The binder covers a patch built from several helices and a loop of the target, where greasy side chains sit among charged ones. The target is a Mor transcription activator domain-containing protein from Gammaproteobacteria, and the binder is a 78-residue minibinder. Every structure here is computed, and every gain or loss in binding is a structure prediction model's rating of the modelled interface, not a laboratory measurement.

Target sequence: MVIEIIAIIGLNSTMKLIKSFGGTTFPIGKGIRFLGGPNAKRLRTILSDAEIKELSIYFAGVPLYLPRCDRVLREIRNRVFLKEYHAMRQAGASSLKCMRELPPKYGVTDRYGWDLLKKHRELVKSTGSVK

Starting binder, the first parent sequence: MSEEARRALEEALRVGREEAERLLKKVDLSPLSRAFFRRVVRVQATIFSDFSPEEIRRLVREAVRTVMYLDRARRALQ

Here is the predicted structure of the unmutated complex.
């Protein structure tokens, strides 16, 4: 279900949702009754009106099972982080510029970001890639 | 993006799209749910572009089950 949520509201908004409401079942309703109700009001603390409306279109009437600690979500975040890093490097950005911008964007520390790059570089080297 | 990474992304998108269209021929989904399923498959292939073709196909099969569940739940509320 996490990937389906990401497809609607994106990775960053999904991370906010899990951070705020992880470990709960969140009721998603349909129409003006939901959108004007207390559960939609709670979502507005972290999501835009457009994102809440999109959720109501696809998840209306289905309880949203939000995991408390999501290793799958962290793995997805790390994959997307690395893809963006390498895209920026290919476009000419320095590693220092990337590492000023990307860790805050993905809600991780600078140290975690550098450790992730080190781990990825070691994985690529162990698979025989010359990159 | 390296050439290898670009090729892997293109392959993942192709494999995911082909499996999605194969499954869509076999399932009863609303037009809304069909569009949503295709969107999920694209996002999934983009995230997991380094997966093998069979792993991507498995993820697509799991996604169709979730989308079918949501489609049925929405219909029950009509």
């Amino acid at each position: 279900m996490v990937i389906e949520i990401i497809a609607i509201i994106g990775l960053n908004s999904t991370m906010k949702l899990i951070k705020s409401f992880g470990g709960t079942t969140f009721p998603i309703g349909k129409g003006i009754r939901f959108l004007g109700g207390p559960n939609a009001k709670r979502l507005r603390t972290i999501l835009s009106d457009a994102e809440i409306k999109e959720l109501s279109i696809y998840f209306a009437g289905v309880p949203l099972y939000l995991p408390r600690c999501d290793r799958v979500l962290r793995e997805i975040r790390n994959r997307v982080f690395l893809k963006e890093y390498h895209a920026m490097r290919q476009a000419g950005a320095s590693s220092l510029k990337c590492m000023r911008e990307l860790p805050p964007k993905y809600g991780v520390t600078d140290r975690y970001g550098w450790d992730l790059l080190k781990k990825h570089r070691e994985l690529v080297k162990s698979t025989g890639s010359v990159k | 993006m390296s050439e290898e990474a670009r090729r892997a992304l293109e392959e993942a998108l192709r494999v995911g799209r082909e499996e999605a269209e194969r499954l869509l021929k076999k399932v009863d989904l609303s037009p809304l749910s069909r569009a949503f399923f295709r969107r999920v498959v694209r996002v999934q292939a983009t995230i997991f572009s380094d997966f093998s073709p069979e792993e991507i196909r498995r993820l697509v099969r799991e996604a169709v089950r979730t989308v079918m569940y949501l489609d049925r739940a929405r219909r029950a509320l009509q």

On the target, the patch includes I3, E4, A7 and I8 on one helix, E54, I57, Y58 and F59 on a second, the loop from A60 to P63, and I76, R79 and K83 on a third. The binder meets it mainly with its second and third helices. Each variant below was compared with the parent sequence of the moment, which changed only when a variant scored above it.

Variant 1: R to N at position 39

Binder R39, on helix 2, packed on target A7, hydrogen-bonded through its side chain to the backbone of A7 and I8, and formed a salt bridge with E54. The swap to N scored below the parent sequence, which stayed in place. N39 kept only the hydrogen bond to the backbone of A7. The likely reason is that N is shorter and uncharged, so it cannot replace the salt bridge.

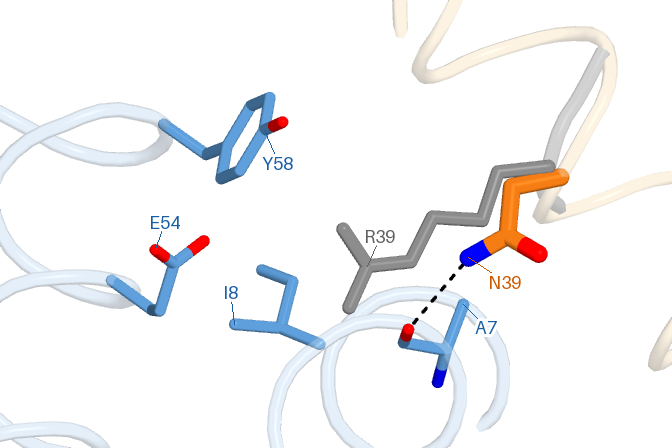
R to N at position 39 of the binder, with target residues A7, I8, E54 and Y58; the old side chain is gray, the new one orange and the target blue. These views use one predicted model apiece and draw its polar contacts as dashes; the text goes by what most predictions agree on, which may be fewer bonds.

Variant 2: I to M at position 47

I47, near the end of helix 2, packed on target I76, while its backbone hydrogen-bonded to K83. With M there, the variant scored below the parent sequence and was dropped. M47 packed on I3 and I6 instead, and its backbone bonded to R79. Nearby, T46 and S49 lost their hydrogen bonds to K83, and F48 its packing on I76. The longer, more flexible side chain probably suited a different arrangement from the one I47 supported.

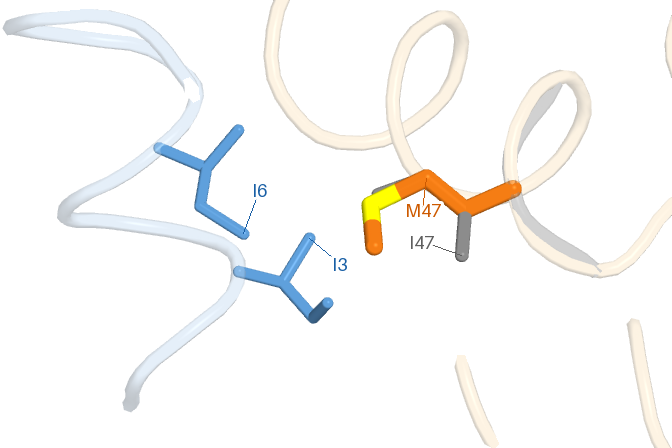
I to M at position 47 of the binder, with target residues I3 and I6.

Variant 3: L to I at position 32 and R to E at position 74

L32, on helix 2, packed on target I57 and Y58. R74, on helix 3, packed on Y58 and hydrogen-bonded through its side chain to that residue's backbone. Together the two swaps scored far below the parent sequence, which was kept. The model could not place this complex with confidence, so no new contacts can be read. Reversing the charge at 74 may have hurt more than the mild L to I change, but the pair was not separated.

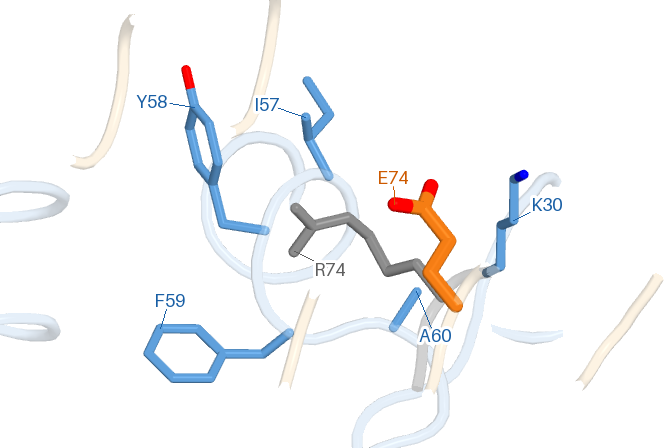
R to E at position 74 of the binder, with target residues K30, I57, Y58, F59 and A60.

Variant 4: F to K at position 36 and R to M at position 39

F36, on helix 2, packed on target E4, I8 and Y58; R39 made the contacts described in variant 1. This double swap landed far below the parent sequence, which carried on unchanged. Again the modelled placement was too uncertain to interpret. K would put a charge where an aromatic ring had met greasy residues, and M cannot form the salt bridge to E54; either could contribute.

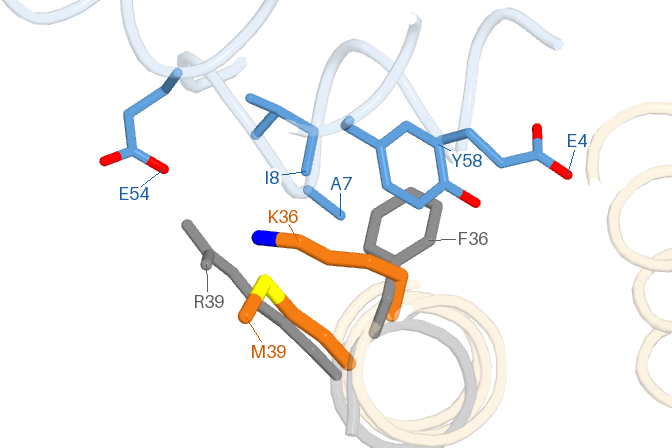
F to K at position 36 and R to M at position 39 of the binder, with target residues E4, A7, I8, E54 and Y58.

Variant 5: D to E at position 50

D50, in the loop after helix 2, formed a salt bridge with target R79. Changing it to E gave a score below the parent sequence, so D stayed. E50 paired with K83 instead of R79. The charge was the same, so the extra length of E, and the change of partner it allowed, is the probable cause.

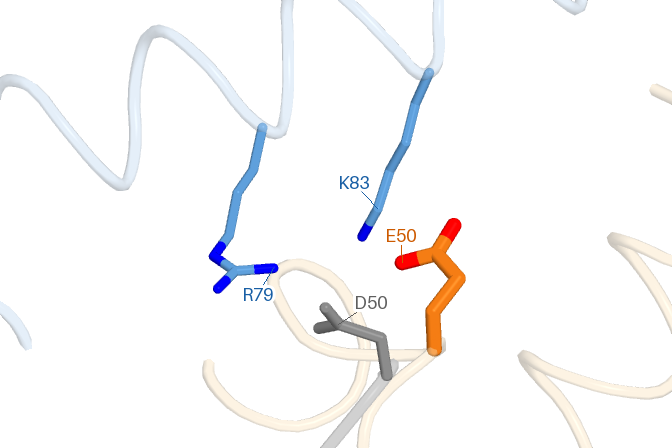
D to E at position 50 of the binder, with target residues R79 and K83.

Variant 6: A to L at position 63

A63, on helix 3, made only marginal contact with target E4. The larger L scored below the parent sequence and was not carried forward. L63 did pack on I3, and V40 joined it there, but Q44 lost its own packing on I3. The added bulk perhaps cost more in rearrangement than it earned in greasy contact.

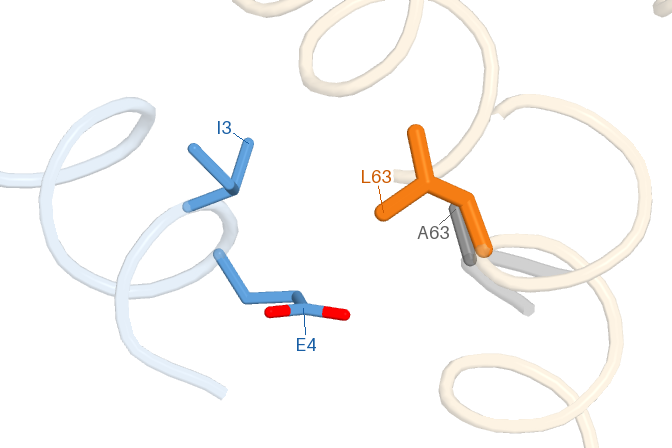
A to L at position 63 of the binder, with target residues I3 and E4.

Variant 7: F to Y at position 36

F36 still packed on target E4, I8 and Y58, and this swap adds just one hydroxyl to the ring. The variant scored far below the parent sequence, which remained. Y36 kept all three packing contacts and gained a side-chain hydrogen bond to the backbone of E4, while L70 lost its packing on V62. These contacts do not explain so large a drop; a polar group in greasy surroundings is one possibility.

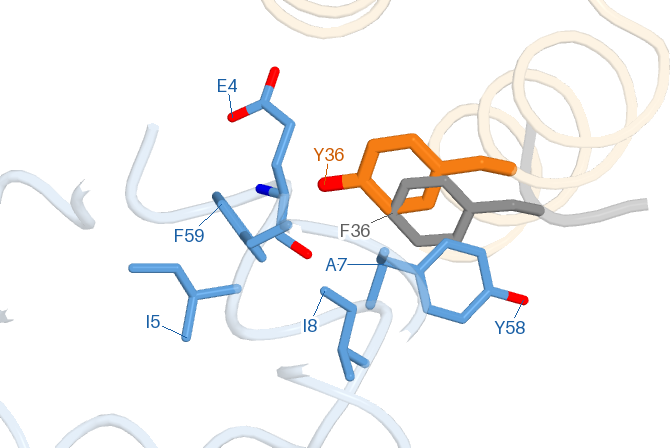
F to Y at position 36 of the binder, with target residues E4, I5, A7, I8, Y58 and F59.

Variant 8: I to E at position 47

Here the I47 that packed on target I76 gave way to a charged side chain. The score fell far below the parent sequence, and I was retained. No trustworthy placement came out of the model, so the new contacts are unknown. E carries a charge that would be poorly matched to greasy I76, even with positively charged residues nearby.

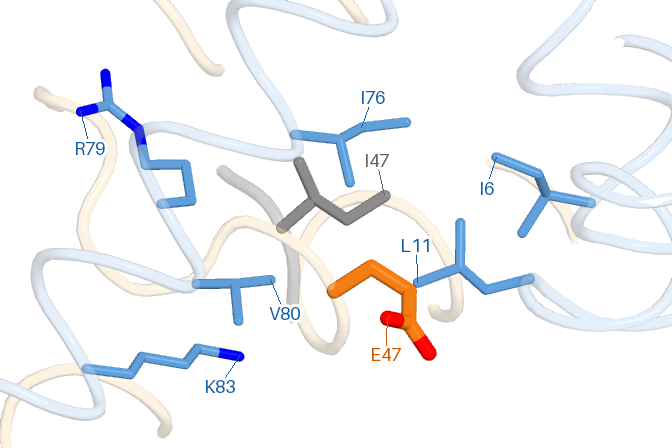
I to E at position 47 of the binder, with target residues I6, L11, I76, R79, V80 and K83.

Variant 9: R to V at position 39

This swap tested a small greasy side chain in place of R39, with its salt bridge to target E54 and its bonds to the backbone of A7 and I8. V scored below the parent sequence, leaving R in place. V39 only grazed A7. Like N, it lacks the charge needed to pair with E54.

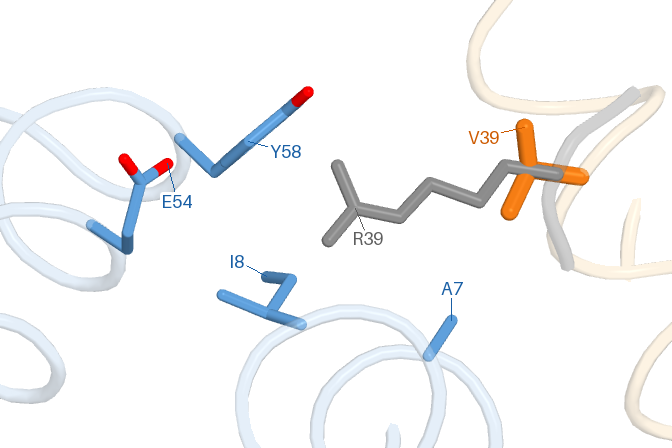
R to V at position 39 of the binder, with target residues A7, I8, E54 and Y58.

Variant 10: L to N at position 32

L32 packed on target I57 and Y58. Replacing it with N scored below the parent sequence, which did not change. N32 kept only slight contact with Y58 and none with I57. A small polar side chain is a poor substitute for a greasy one here, which probably accounts for the loss.

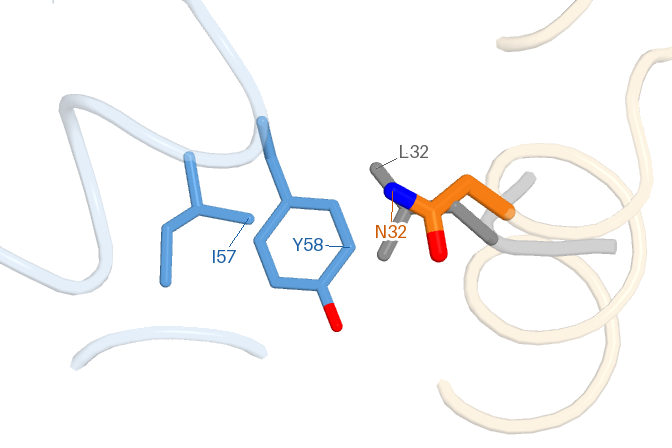
L to N at position 32 of the binder, with target residues I57 and Y58.

Variant 11: E to R at position 55 and L to A at position 77

E55, at the start of the binder's helix 3, had no steady target contact; L77, near that helix's end, packed on target G61. The pair scored above the parent sequence and became the new parent. R55 still touched nothing steadily, and A77 still packed on G61. Elsewhere, the backbone of the binder's M1 bonded to target Q90, T66 packed on target M1, and I47 lost its backbone bond to K83. The contacts do not show which swap helped.

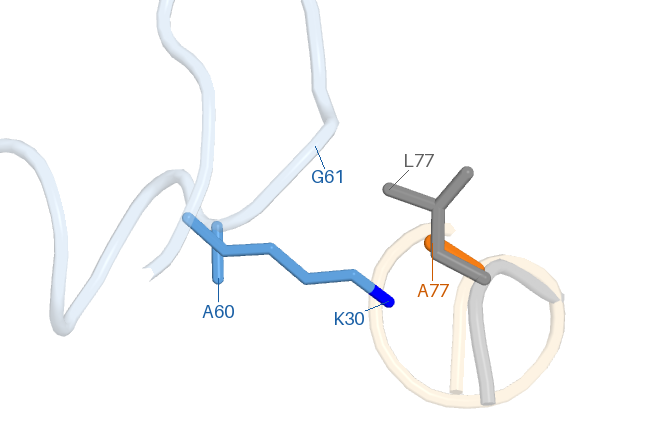
L to A at position 77 of the binder, with target residues K30, A60 and G61.

Variant 12: Q to E at position 78

Q78, the binder's last residue, only skimmed target K30. With E, the variant scored level with the parent sequence, and Q was kept. E78 touched K30 just as lightly, and T66 lost its packing on target M1. A charge opposite to K30's seems to matter little when contact is this slight.

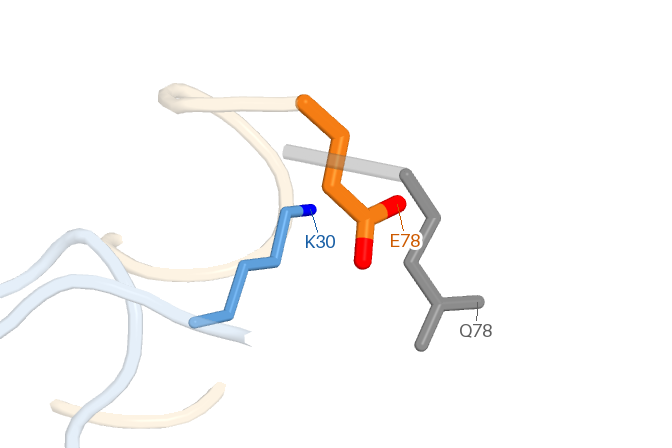
Q to E at position 78 of the binder, with target residue K30.

Variant 13: E to R at position 4 and R to L at position 74

Binder E4, on helix 1, lightly touched target V130. R74 packed on Y58 and A60 and bonded to the backbone of Y58. The two swaps together scored far below the parent sequence, which held. R4 made no steady contact, and L74 packed only on A60. Losing the hydrogen bond at 74 is a plausible cause, though the swap at 4 was not tested alone.

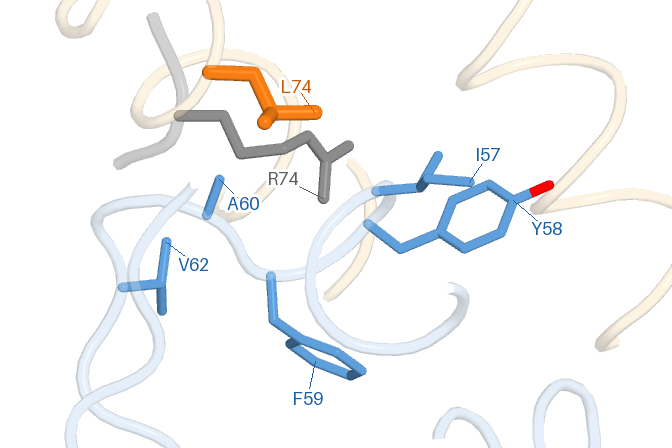
R to L at position 74 of the binder, with target residues I57, Y58, F59, A60 and V62.

Variant 14: L to F at position 70 and A to L at position 73

Both residues sit on helix 3: L70 packed on target F59 and V62, and A73 on V62. The double swap scored above the parent sequence and replaced it. F70 now reached target M1 and E4 as well as F59 and V62, while L73 stayed on V62. F36 also gained packing on F59. More greasy surface probably helped, but the two swaps cannot be credited separately.

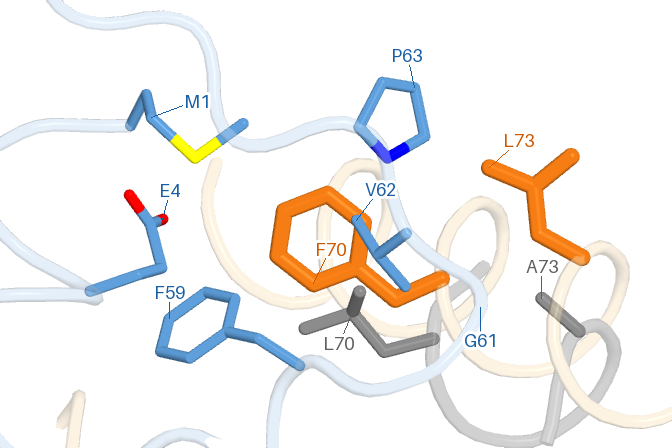
L to F at position 70 and A to L at position 73 of the binder, with target residues M1, E4, F59, G61, V62 and P63.

Variant 15: V to A at position 40

V40, in the middle of helix 2, packed on target E4. Trimming it to A scored far below the parent sequence, so V remained. A40 merely brushed I3 and A7. L32 lost its packing on Y58, and R39 its bond to the backbone of I8. The smaller side chain likely left a gap that its neighbors did not make good.

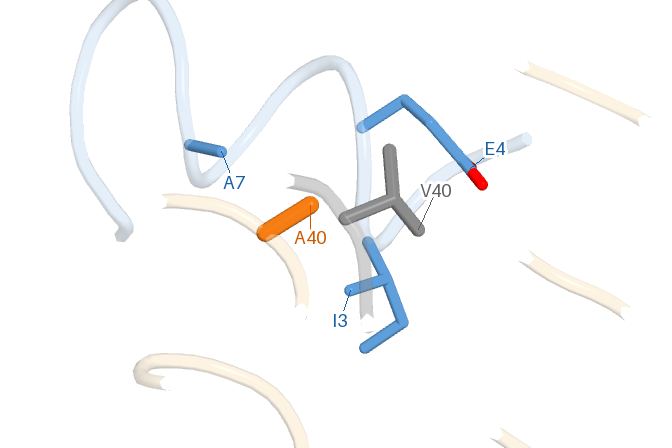
V to A at position 40 of the binder, with target residues I3, E4 and A7.

Variant 16: L to A at position 32 and L to Q at position 73

In this parent sequence L32 packed on target Y58, and L73 on V62. With both changed, the variant scored far below it and was set aside. A32 made no steady contact, while Q73 still packed on V62; R39 also lost its salt bridge with E54. Less greasy surface is the likely theme, with the shares of the two swaps unresolved.

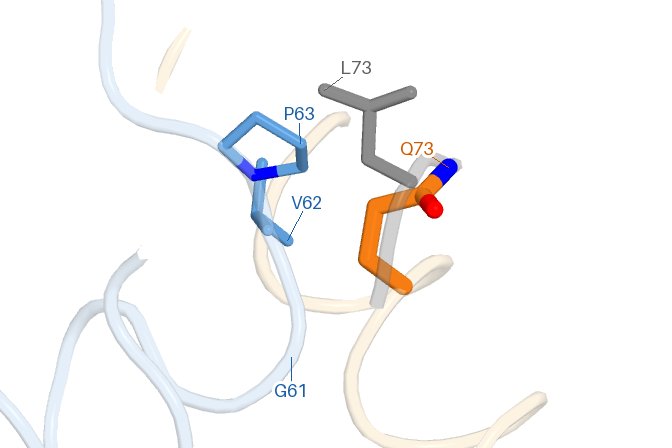
L to Q at position 73 of the binder, with target residues G61, V62 and P63.

Variant 17: L to R at position 32 and S to P at position 49

L32 packed on target Y58, and S49, in the loop after helix 2, hydrogen-bonded to K83. This pair scored far below the parent sequence, which was retained. R32 packed on I57 instead, and P49 only brushed K83. P has no side-chain group to hydrogen-bond with, and R brings a charge to a greasy contact; either may have contributed.

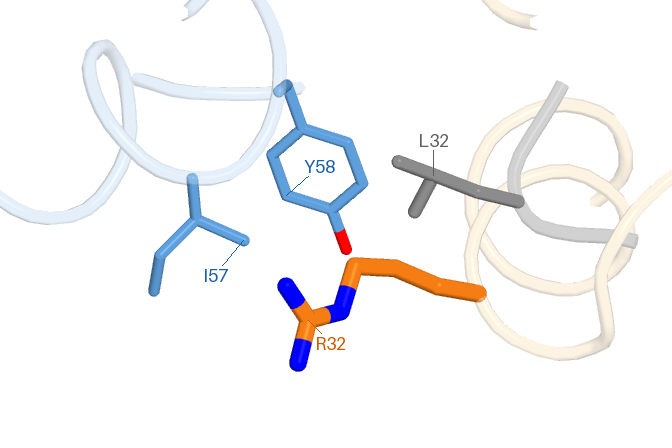
L to R at position 32 of the binder, with target residues I57 and Y58.

Variant 18: F to A at position 51

F51, in the same loop, packed on target R79. The swap to A scored above the parent sequence and took its place. A51 made no steady contact, but D50 now formed salt bridges with both R79 and K83, R55 paired with E75, and V40 also packed on A7. The backbone bonds from T46 and I47 to K83 were lost. Removing the bulky ring may have given the charged residues room to pair.

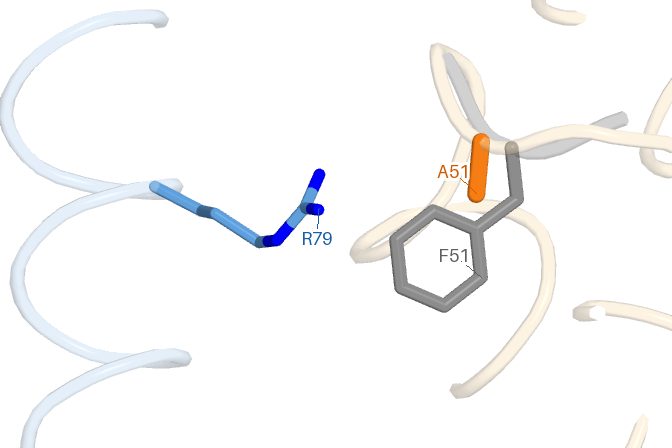
F to A at position 51 of the binder, with target residue R79.

What this target wants from a binder

The last variant is the best overall, predicted to score far above the starting binder. It carries R55, A77, F70, L73 and A51.

Final binder: MSEEARRALEEALRVGREEAERLLKKVDLSPLSRAFFRRVVRVQATIFSDASPERIRRLVREAVRTVMYFDRLRRAAQ

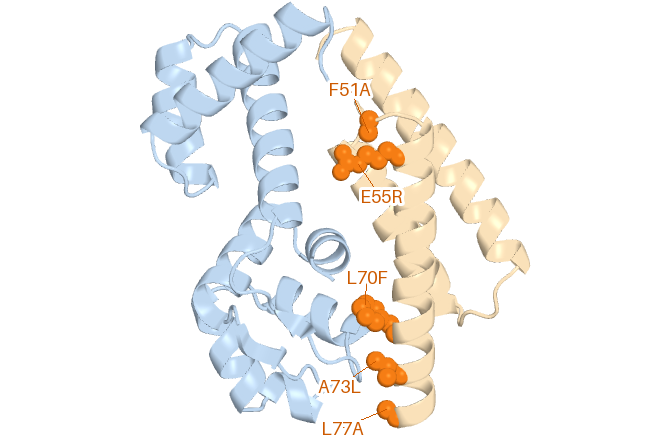
The whole final complex, with the target pale blue, the binder pale orange and the side chains that differ from the start as orange spheres.

The predictions favor a greasy core on the binder's helix 2. Position 36 wants F, since even Y scored far below it. Position 40 wants V rather than the smaller A, and position 47 wants I rather than M or E. L is favored at 32: N alone scored below it, and I, A and R also did, though each came with a second swap. On helix 3, F70 and L73 are favored as a pair against target F59 and V62.

Around that core, charge and hydrogen bonding matter. R39 suits target E54 and the nearby backbone; N and V both fell short. D50 suits R79 and K83 better than the longer E. R74 appears useful against the backbone of Y58, but E and L were tried there only alongside other swaps, as was P in place of S49.

What to avoid is polarity or charge in the greasy core, and bulk where it is not needed: A was favored over L at 63 and over F at 51. R55 and A77 entered together, so their separate value is open, and position 78 seems to tolerate either Q or E.